User: The target is human CAP-binding protein complex interacting protein 1 isoform a.

Target sequence: GPHMATADRDILARLHKAVTSHYHAITQEFENFDTMKTNTISREEFRAICNRRVQILTDEQFDRLWNEMPVNAKGRLKYPDFLSRFSSETAATPMATGDSAVAQR

Starting binder: MRRRRRIFREIFRALYRRLLKRQASRGNSKDSFIIILIRLKKAFAALMEQLGVSPDEFEEVWEEIMKELFEEEEEIAREAEEQR

Co-folded model of the target and the binder:
């Protein structure tokens, strides 16, 4: 949220762009890691995807990013919830992708 | 704290390190790393299920090994360079 460090906002923007640009591939990686079909993946599995799809993150950068993620009581990413934010904002209107990139959202 | 759990962790860690060293020596990218990591996880999850290990216990062990390997990434890369 707005109380995170300013540098983390750049990382959030890059993550948003990576997910919207590679939505199906990232969804597949989540589902493939989810071998037990819990609809969750571990913190480290998410970090591996971020390092590939966004940039190599320092421990501090990743810790701050993780604090904004939809995490369950066991400390795992609820990736359908994570993905739903991006599908409703950007994937729902592909012809309006320029409009969906409006930062006021 | 079961001895069987500790033995599985050691075997899994050894296989994981071997795959990382092989991938580094072939010059594979991080893209190949994610694919190999997923395949390794699927293979080990199937083995643990056959041995009656709970999904929660498997995920805990897997998570711990990944944490350790992220912490050891620099050392593993150095060892792979020396073993080429």
């Amino acid at each position: 949220g707005p109380h995170m460090a300013t540098a983390d906002r750049d990382i959030l923007a890059r993550l948003h762009k990576a997910v919207t640009s590679h939505y199906h591939a990232i969804t597949q990686e989540f589902e493939n890691f989810d071998t037990m079909k819990t609809n969750t993946i571990s913190r480290e599995e998410f970090r591996a995807i971020c390092n590939r799809r966004v940039q190599i993150l320092t421990d501090e950068q990743f810790d701050r990013l993780w604090n904004e993620m939809p995490v369950n009581a066991k400390g795992r990413l609820k990736y359908p919830d994570f993905l739903s934010r991006f599908s409703s904002e950007t994937a729902a209107t592909p012809m309006a992708t320029g409009d969906s990139a409006v930062a006021q959202r | 704290m079961r001895r069987r759990r500790r033995i599985f962790r050691e075997i899994f860690r050894a296989l994981y390190r071997r795959l990382l060293k092989r991938q580094a020596s072939r010059g594979n990218s991080k893209d190949s790393f994610i694919i190999i990591l997923i395949r390794l996880k699927k293979a080990f999850a199937a083995l643990m299920e056959q041995l009656g290990v709970s999904p929660d216990e498997f995920e805990e062990v897997w998570e711990e090994i990944m944490k350790e390997l992220f912490e050891e990434e620099e050392e593993i890369a150095r060892e792979a360079e020396e073993q080429r």

Reply: All structures and binding outcomes here are computed predictions, not experimental measurements.

User: Is the Arg2Thr/Ile34Leu/Ala45His design a stronger binder than the start?

Reply: Yes, it is predicted to be stronger, and it becomes the reference. In the binder's second helix, Leu34 keeps isoleucine's contacts with target Glu29, Ala48 and Arg52 and also reaches the hydrophobic Phe33 and Ile49. Further along, Ala45 only grazed target Thr35, whereas His45 hydrogen-bonds to it and rests against Met36. Thr2, in a loop, makes no lasting contact. Either interface change could explain the gain.

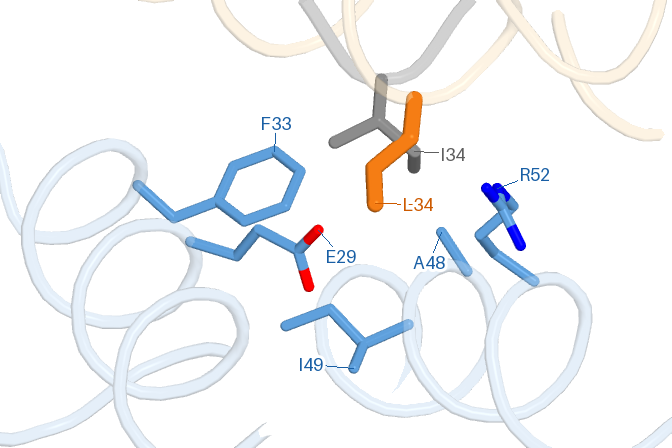
Ile34Leu beside target Glu29, Phe33, Ala48, Ile49 and Arg52, with the old side chain gray, the new one orange and target residues blue. These views use one predicted model apiece and draw its polar contacts as dashes; the text goes by what most predictions agree on, which may be fewer bonds.

User: Is binding lower or higher after Asp56Met/Phe58Asn?

Reply: Neither; predicted binding is essentially the same, so the reference stays. In the binder's third helix, Asn58 gives up phenylalanine's packing against target Met36, while position 56 trades a glancing contact with Lys74 for one with Met36. Binder His45 also loses its hold on Thr35. These contacts around the target's loop may be dispensable, unless the changes offset each other.

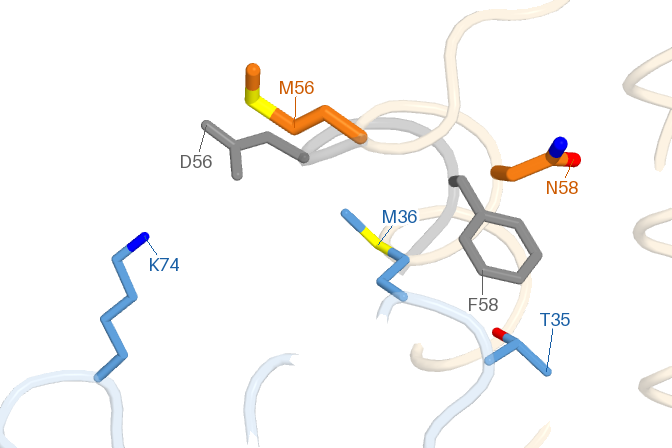
Phe58Asn and Asp56Met with target Thr35, Met36 and Lys74.

User: Would Leu37Tyr/Trp62Phe/Glu63Lys disrupt binding?

Reply: Yes, predicted binding is severely disrupted. Tyr37 keeps leucine's contact with target Phe33 and adds a hydrogen bond to Glu45. However, Phe62 lacks the ring NH through which tryptophan bonded to that same glutamate. Lys63 reverses a charge, losing the salt bridge to target Arg76 and the packing on Ser42. These third-helix losses plausibly outweigh the new bond, though no mutation is tested alone.

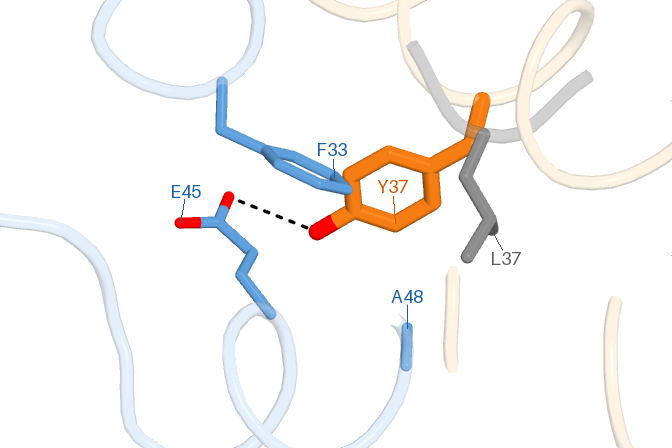
Leu37Tyr with target Phe33, Glu45 and Ala48.

User: Does Phe70Ser make a stronger binder?

Reply: Yes, the prediction is stronger, and this is the new reference. Binder Phe70, in the third helix, lay against target Glu44, Arg47 and Ala48. Serine keeps the Arg47 contact and hydrogen-bonds to Glu44. Elsewhere, binder Gln23 and Phe33 engage target Arg52, and Glu63 bonds to Ser42, although Lys42 loses its bond to Asn32. The ring may have been too bulky for this spot, with a smaller residue letting the helices settle differently.

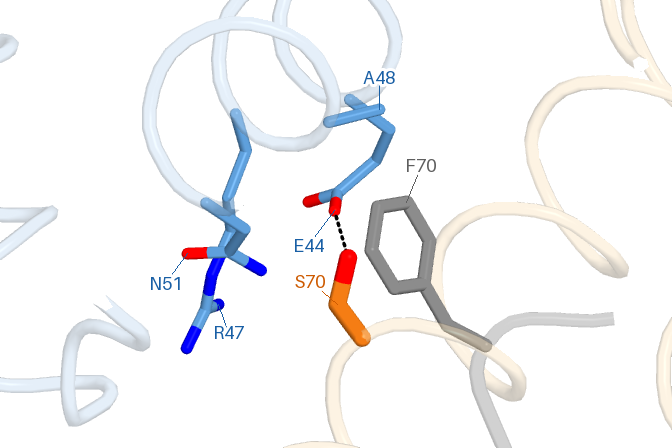
Phe70Ser with target Glu44, Arg47, Ala48 and Asn51.

User: Does binding go down or up with Asp31Glu/Leu37Phe/Arg39Lys?

Reply: Down, in the prediction. Binder Phe37 still meets target Phe33 and now reaches Ala48, while positions 31 and 39 have no stable contact before or after. Elsewhere, binder Gln23 loses target Arg52 and Ser70 loses Arg47. The mutated residues' own contacts do not explain the decline.

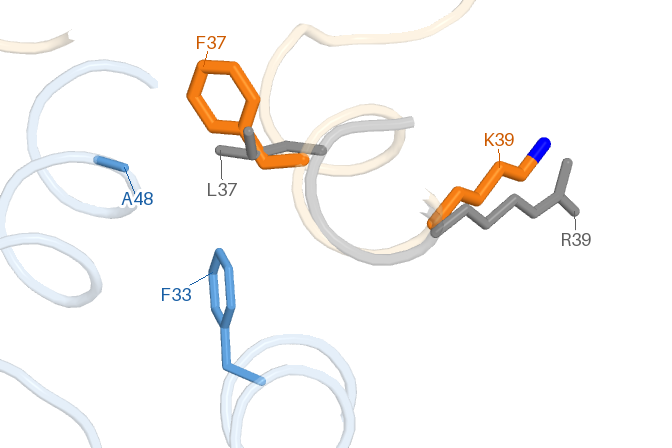
Leu37Phe and Arg39Lys with target Phe33 and Ala48.

User: Would Lys30Asn/Phe44Ala interfere with binding?

Reply: No, modelled binding looks undisturbed, and the reference is unchanged. In a binder loop, Asn30 rests on target Arg52 and hydrogen-bonds to its backbone, where lysine made no lasting contact. Binder Asp31, though, now lies near target Glu29, and repulsion between the acids may cancel the benefit. Binder position 44 stays off the interface.

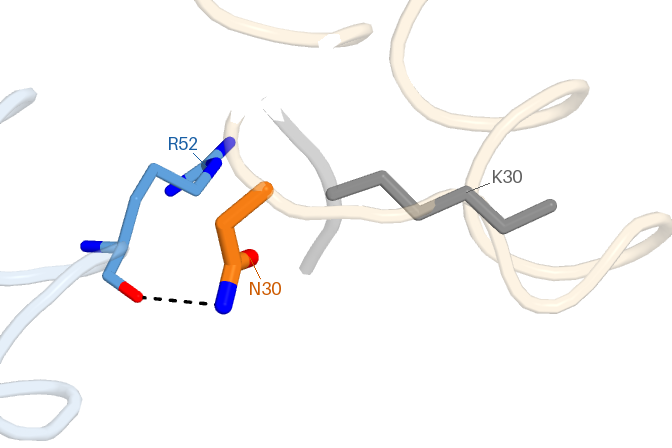
Lys30Asn with target Arg52.

User: Is the Ile38Val/Glu73Tyr design a stronger binder?

Reply: No, it is predicted to be much weaker. Val38 still touches target Asn32 and Phe33, with one carbon fewer. The more visible change is in the third helix, where Glu73 hydrogen-bonded to target Asn51, formed a salt bridge with Arg52 and lay against Ile56. Bulky, neutral tyrosine only brushes Asn51. Losing those interactions is a likely cause, though valine may contribute.

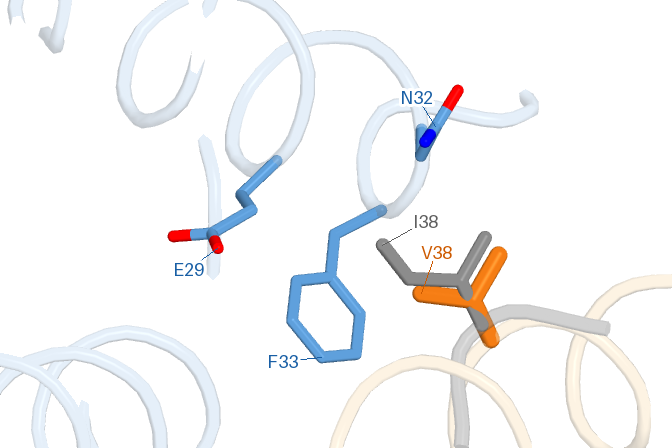
Ile38Val with target Glu29, Asn32 and Phe33.

User: Is binding lower or higher with Phe33His/Glu73Asp?

Reply: Lower, as modelled. The binder's Phe33, in its second helix, packed against target Arg52, and histidine does not keep that contact. Asp73 preserves the negative charge but loses the bonds to target Asn51 and Arg52, apparently because it is too short. Binder Lys30 and Asp31 pick up Arg52, but that seems insufficient to compensate.

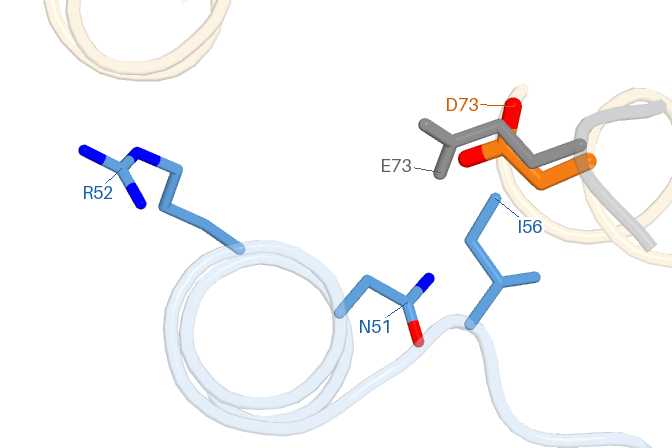
Glu73Asp with target Asn51, Arg52 and Ile56.

User: Would Phe33Leu/Ala77Met disrupt binding?

Reply: Yes, the predicted loss is large. Binder Leu33 only skims target Arg52, lacking the aromatic face that suits an arginine. Met77, in the third helix, touches target Ile56 just as alanine did, so its bulk finds no new partner. Binder Glu63 also loses hydrogen bonds to Ser42 and the Glu44 backbone. Crowding at 77 could shift the helix, but its effect cannot be separated from that of Leu33.

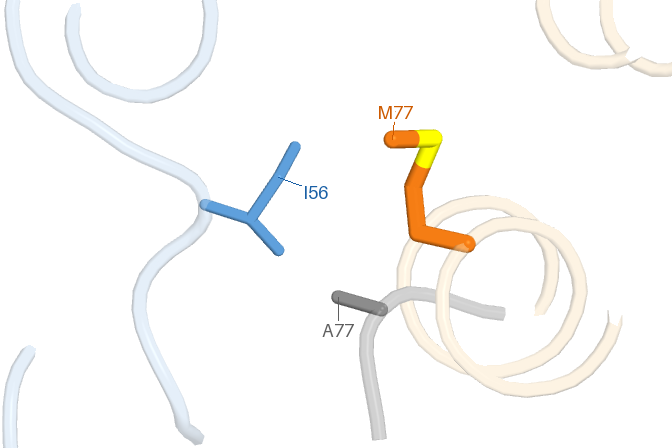
Ala77Met with target Ile56.

User: Does Ser29Ile/Trp62Ser bind more strongly?

Reply: No, it is expected to bind far more weakly. Binder loop position 29 has no lasting target contact either way. Ser62 is too short to replace tryptophan's hydrogen bond and only grazes target Glu45. Both replacements of Trp62 lose this bond and accompany a large drop, which suggests that a long-reaching donor matters here, although each comes with other mutations.

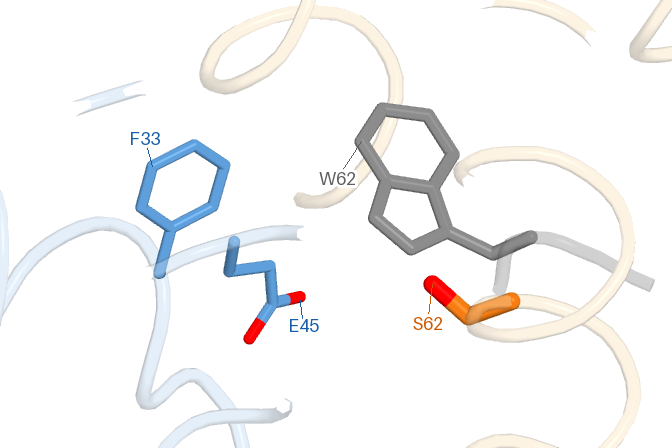
Trp62Ser with target Phe33 and Glu45.

User: Is binding lower or higher after Ser29Gln/Glu63Pro?

Reply: It is predicted to be lower. Binder position 29 again stays clear of the target. Glu63 hydrogen-bonded to target Ser42 and the backbone of Glu44, despite lying near that residue's negative charge. Proline makes neither bond and tends to distort a helix, which may be why binder Lys67, one turn along, also loses its packing on Glu44.

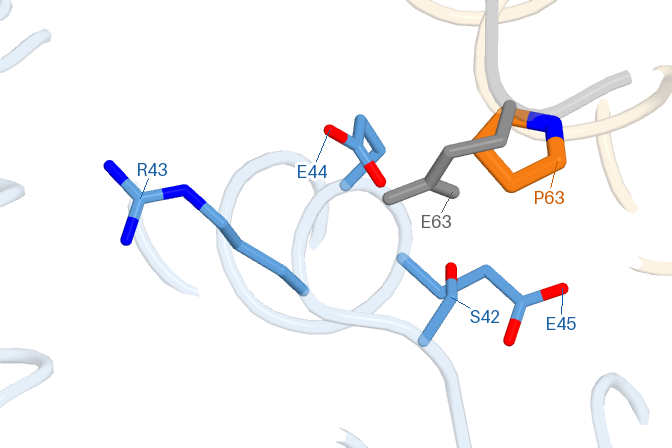
Glu63Pro with target Ser42, Arg43, Glu44 and Glu45.

User: Would Gln23Glu/Ser32Ala/Lys67Ala harm binding?

Reply: Yes, computed binding is weaker. In the binder's first helix, Glu23 loses glutamine's hydrogen bond to target Arg52 and forms no salt bridge in its place. Loop position 32 makes no stable contact. Ala67 scarcely reaches target Glu44, where lysine lay against it and offered a complementary charge, and binder Glu63 loses its hydrogen bonds nearby. Either contact-breaking mutation could be responsible.

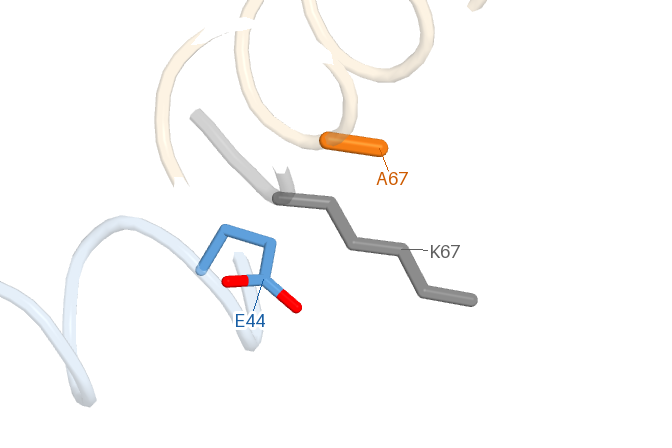
Lys67Ala with target Glu44.

User: Is the Ile38Asn design a stronger binder?

Reply: No, it is predicted to be far weaker. Binder Ile38 packed against target Asn32 and Phe33 from the second helix. With asparagine, the complex cannot be modelled reliably, so there are no new contacts to interpret. The two side chains are similar in size, which suggests that the patch at target Phe33 needs a hydrophobic partner.

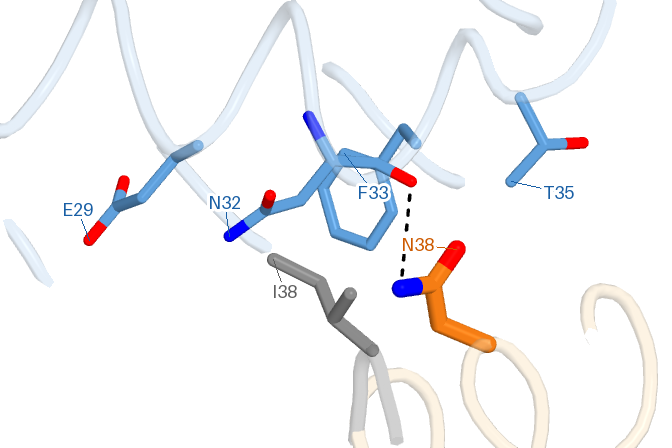
Ile38Asn with target Glu29, Asn32, Phe33 and Thr35.

User: Does binding fall or rise with Leu37Phe/Ser70Val?

Reply: It rises in the prediction, and this design becomes the reference. Binder Phe37 extends leucine's packing from target Phe33 to Ala48. Val70 gives up the hydrogen bond to Glu44 but keeps Arg47 and also covers Ala48, a small nonpolar surface that suits both new residues. Binder Lys42 regains its bond to Asn32, while Gln23 and the binder's Phe33 leave Arg52. Leu37Phe also appeared in a weaker design, so its value may depend on its companions. Serine and valine both feature in gains, suggesting that compactness matters more at 70 than a hydrogen bond.

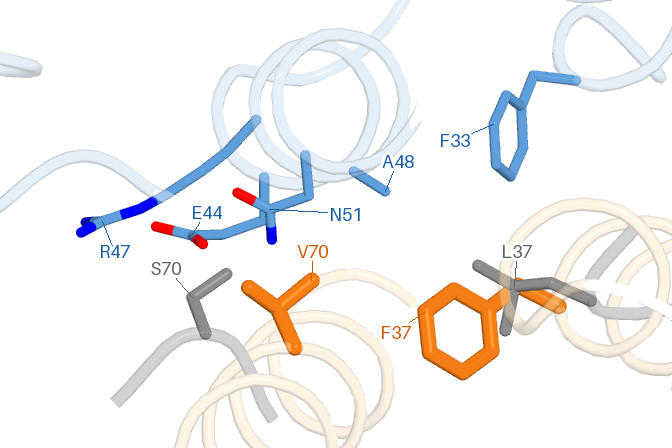
Ser70Val and Leu37Phe with target Phe33, Glu44, Arg47, Ala48 and Asn51.

User: Would Met66Gly disrupt binding?

Reply: Yes, predicted binding declines. From the binder's third helix, Met66 spanned target Phe33, Glu44 and Glu45, whereas glycine only just touches Glu44. Binder Phe37 gains a contact with Glu45, but Glu73 loses Asn51. Removing the long nonpolar side chain probably leaves a gap, and glycine may loosen the helix too.

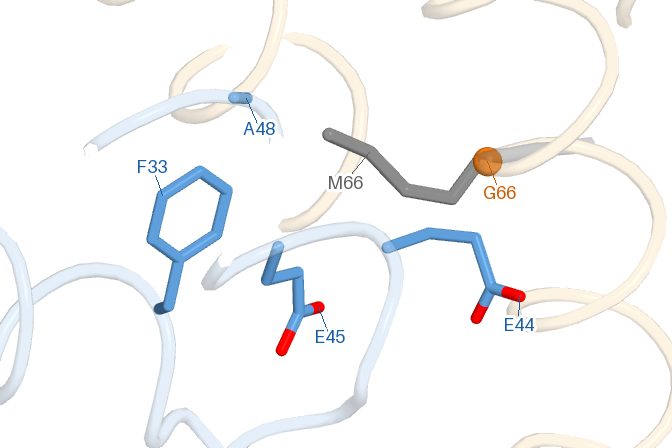
Met66Gly with target Phe33, Glu44, Glu45 and Ala48.

User: Is Asp31Glu/Lys67Ala a stronger binder?

Reply: No, it is modelled as weaker. Binder position 31 remains without a stable partner and Ala67 still packs on target Glu44, so the contacts offer little explanation. Losing a positive charge beside that glutamate could matter, but Asp31Glu has also appeared in another weaker design.

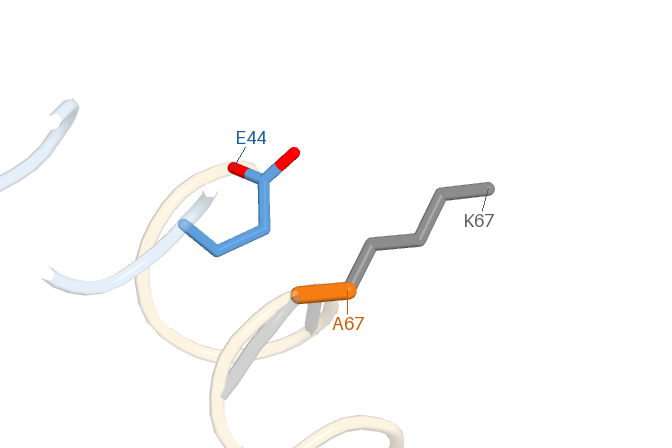
Lys67Ala with target Glu44.

User: Is binding lower or higher after Ile7Arg/Lys67Ala?

Reply: Much lower, by prediction. Ala67 again keeps its contact with target Glu44, and binder position 7, in the first helix, has no lasting target contact as either residue. The contacts do not account for so large a drop. Arginine might disturb the binder's own fold, adding to any cost of removing Lys67.

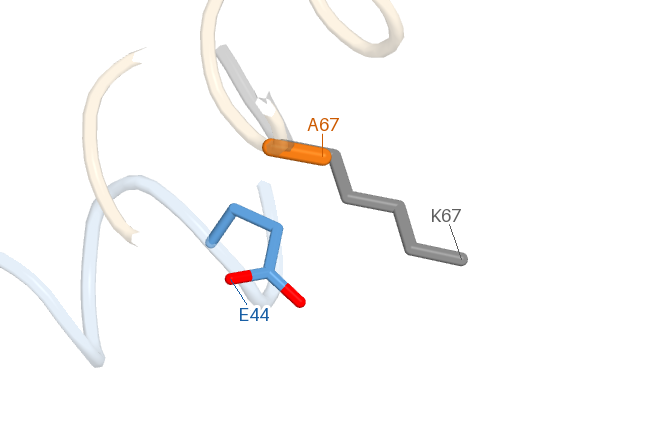
Lys67Ala with target Glu44.

User: Which design is best overall?

Reply: The reference reached with Leu37Phe/Ser70Val. Relative to the start it carries Arg2Thr/Ile34Leu/Leu37Phe/Ala45His/Phe70Val, and it is predicted to bind far better, with a confidently modelled interface.

Its sequence is: MTRRRRIFREIFRALYRRLLKRQASRGNSKDSFLIIFIRLKKAFHALMEQLGVSPDEFEEVWEEIMKELVEEEEEIAREAEEQR

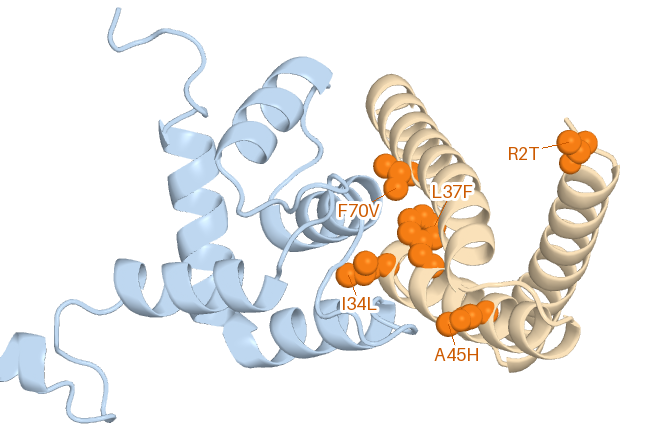
The final complex, with the target pale blue, the binder pale orange and side chains that differ from the start as orange spheres.

User: What does this target want from a binder?

Reply: The predictions favor hydrophobic cover for target Phe33, Ala48 and Ile49, supplied by binder Leu34, Phe37, Ile38 and Met66, with a compact residue such as valine at 70. Single mutations give the clearest evidence for positions 38, 66 and 70.

Around that patch, they favor polar side chains with enough reach. Binder Trp62 donates a hydrogen bond to target Glu45, Lys41 pairs with the same glutamate, and Lys67 lies against Glu44. Binder Glu59 and Glu63 pair with target Arg76, while Glu73 and Glu74 bond to Asn51. Binder Lys42 and His45 meet Asn32 and Thr35, though those bonds come and go. These preferences are less certain, since they rest on combined mutations or on contacts alone.

The predictions argue against asparagine at binder position 38, glycine at 66 and phenylalanine at 70. More tentatively, they disfavor replacing Trp62, Glu73 or the binder's Phe33, putting lysine or proline at 63, trimming Lys67 to alanine and enlarging Ala77. Extra contacts alone do not ensure better predicted binding, and residues away from the interface cannot be assumed free to change.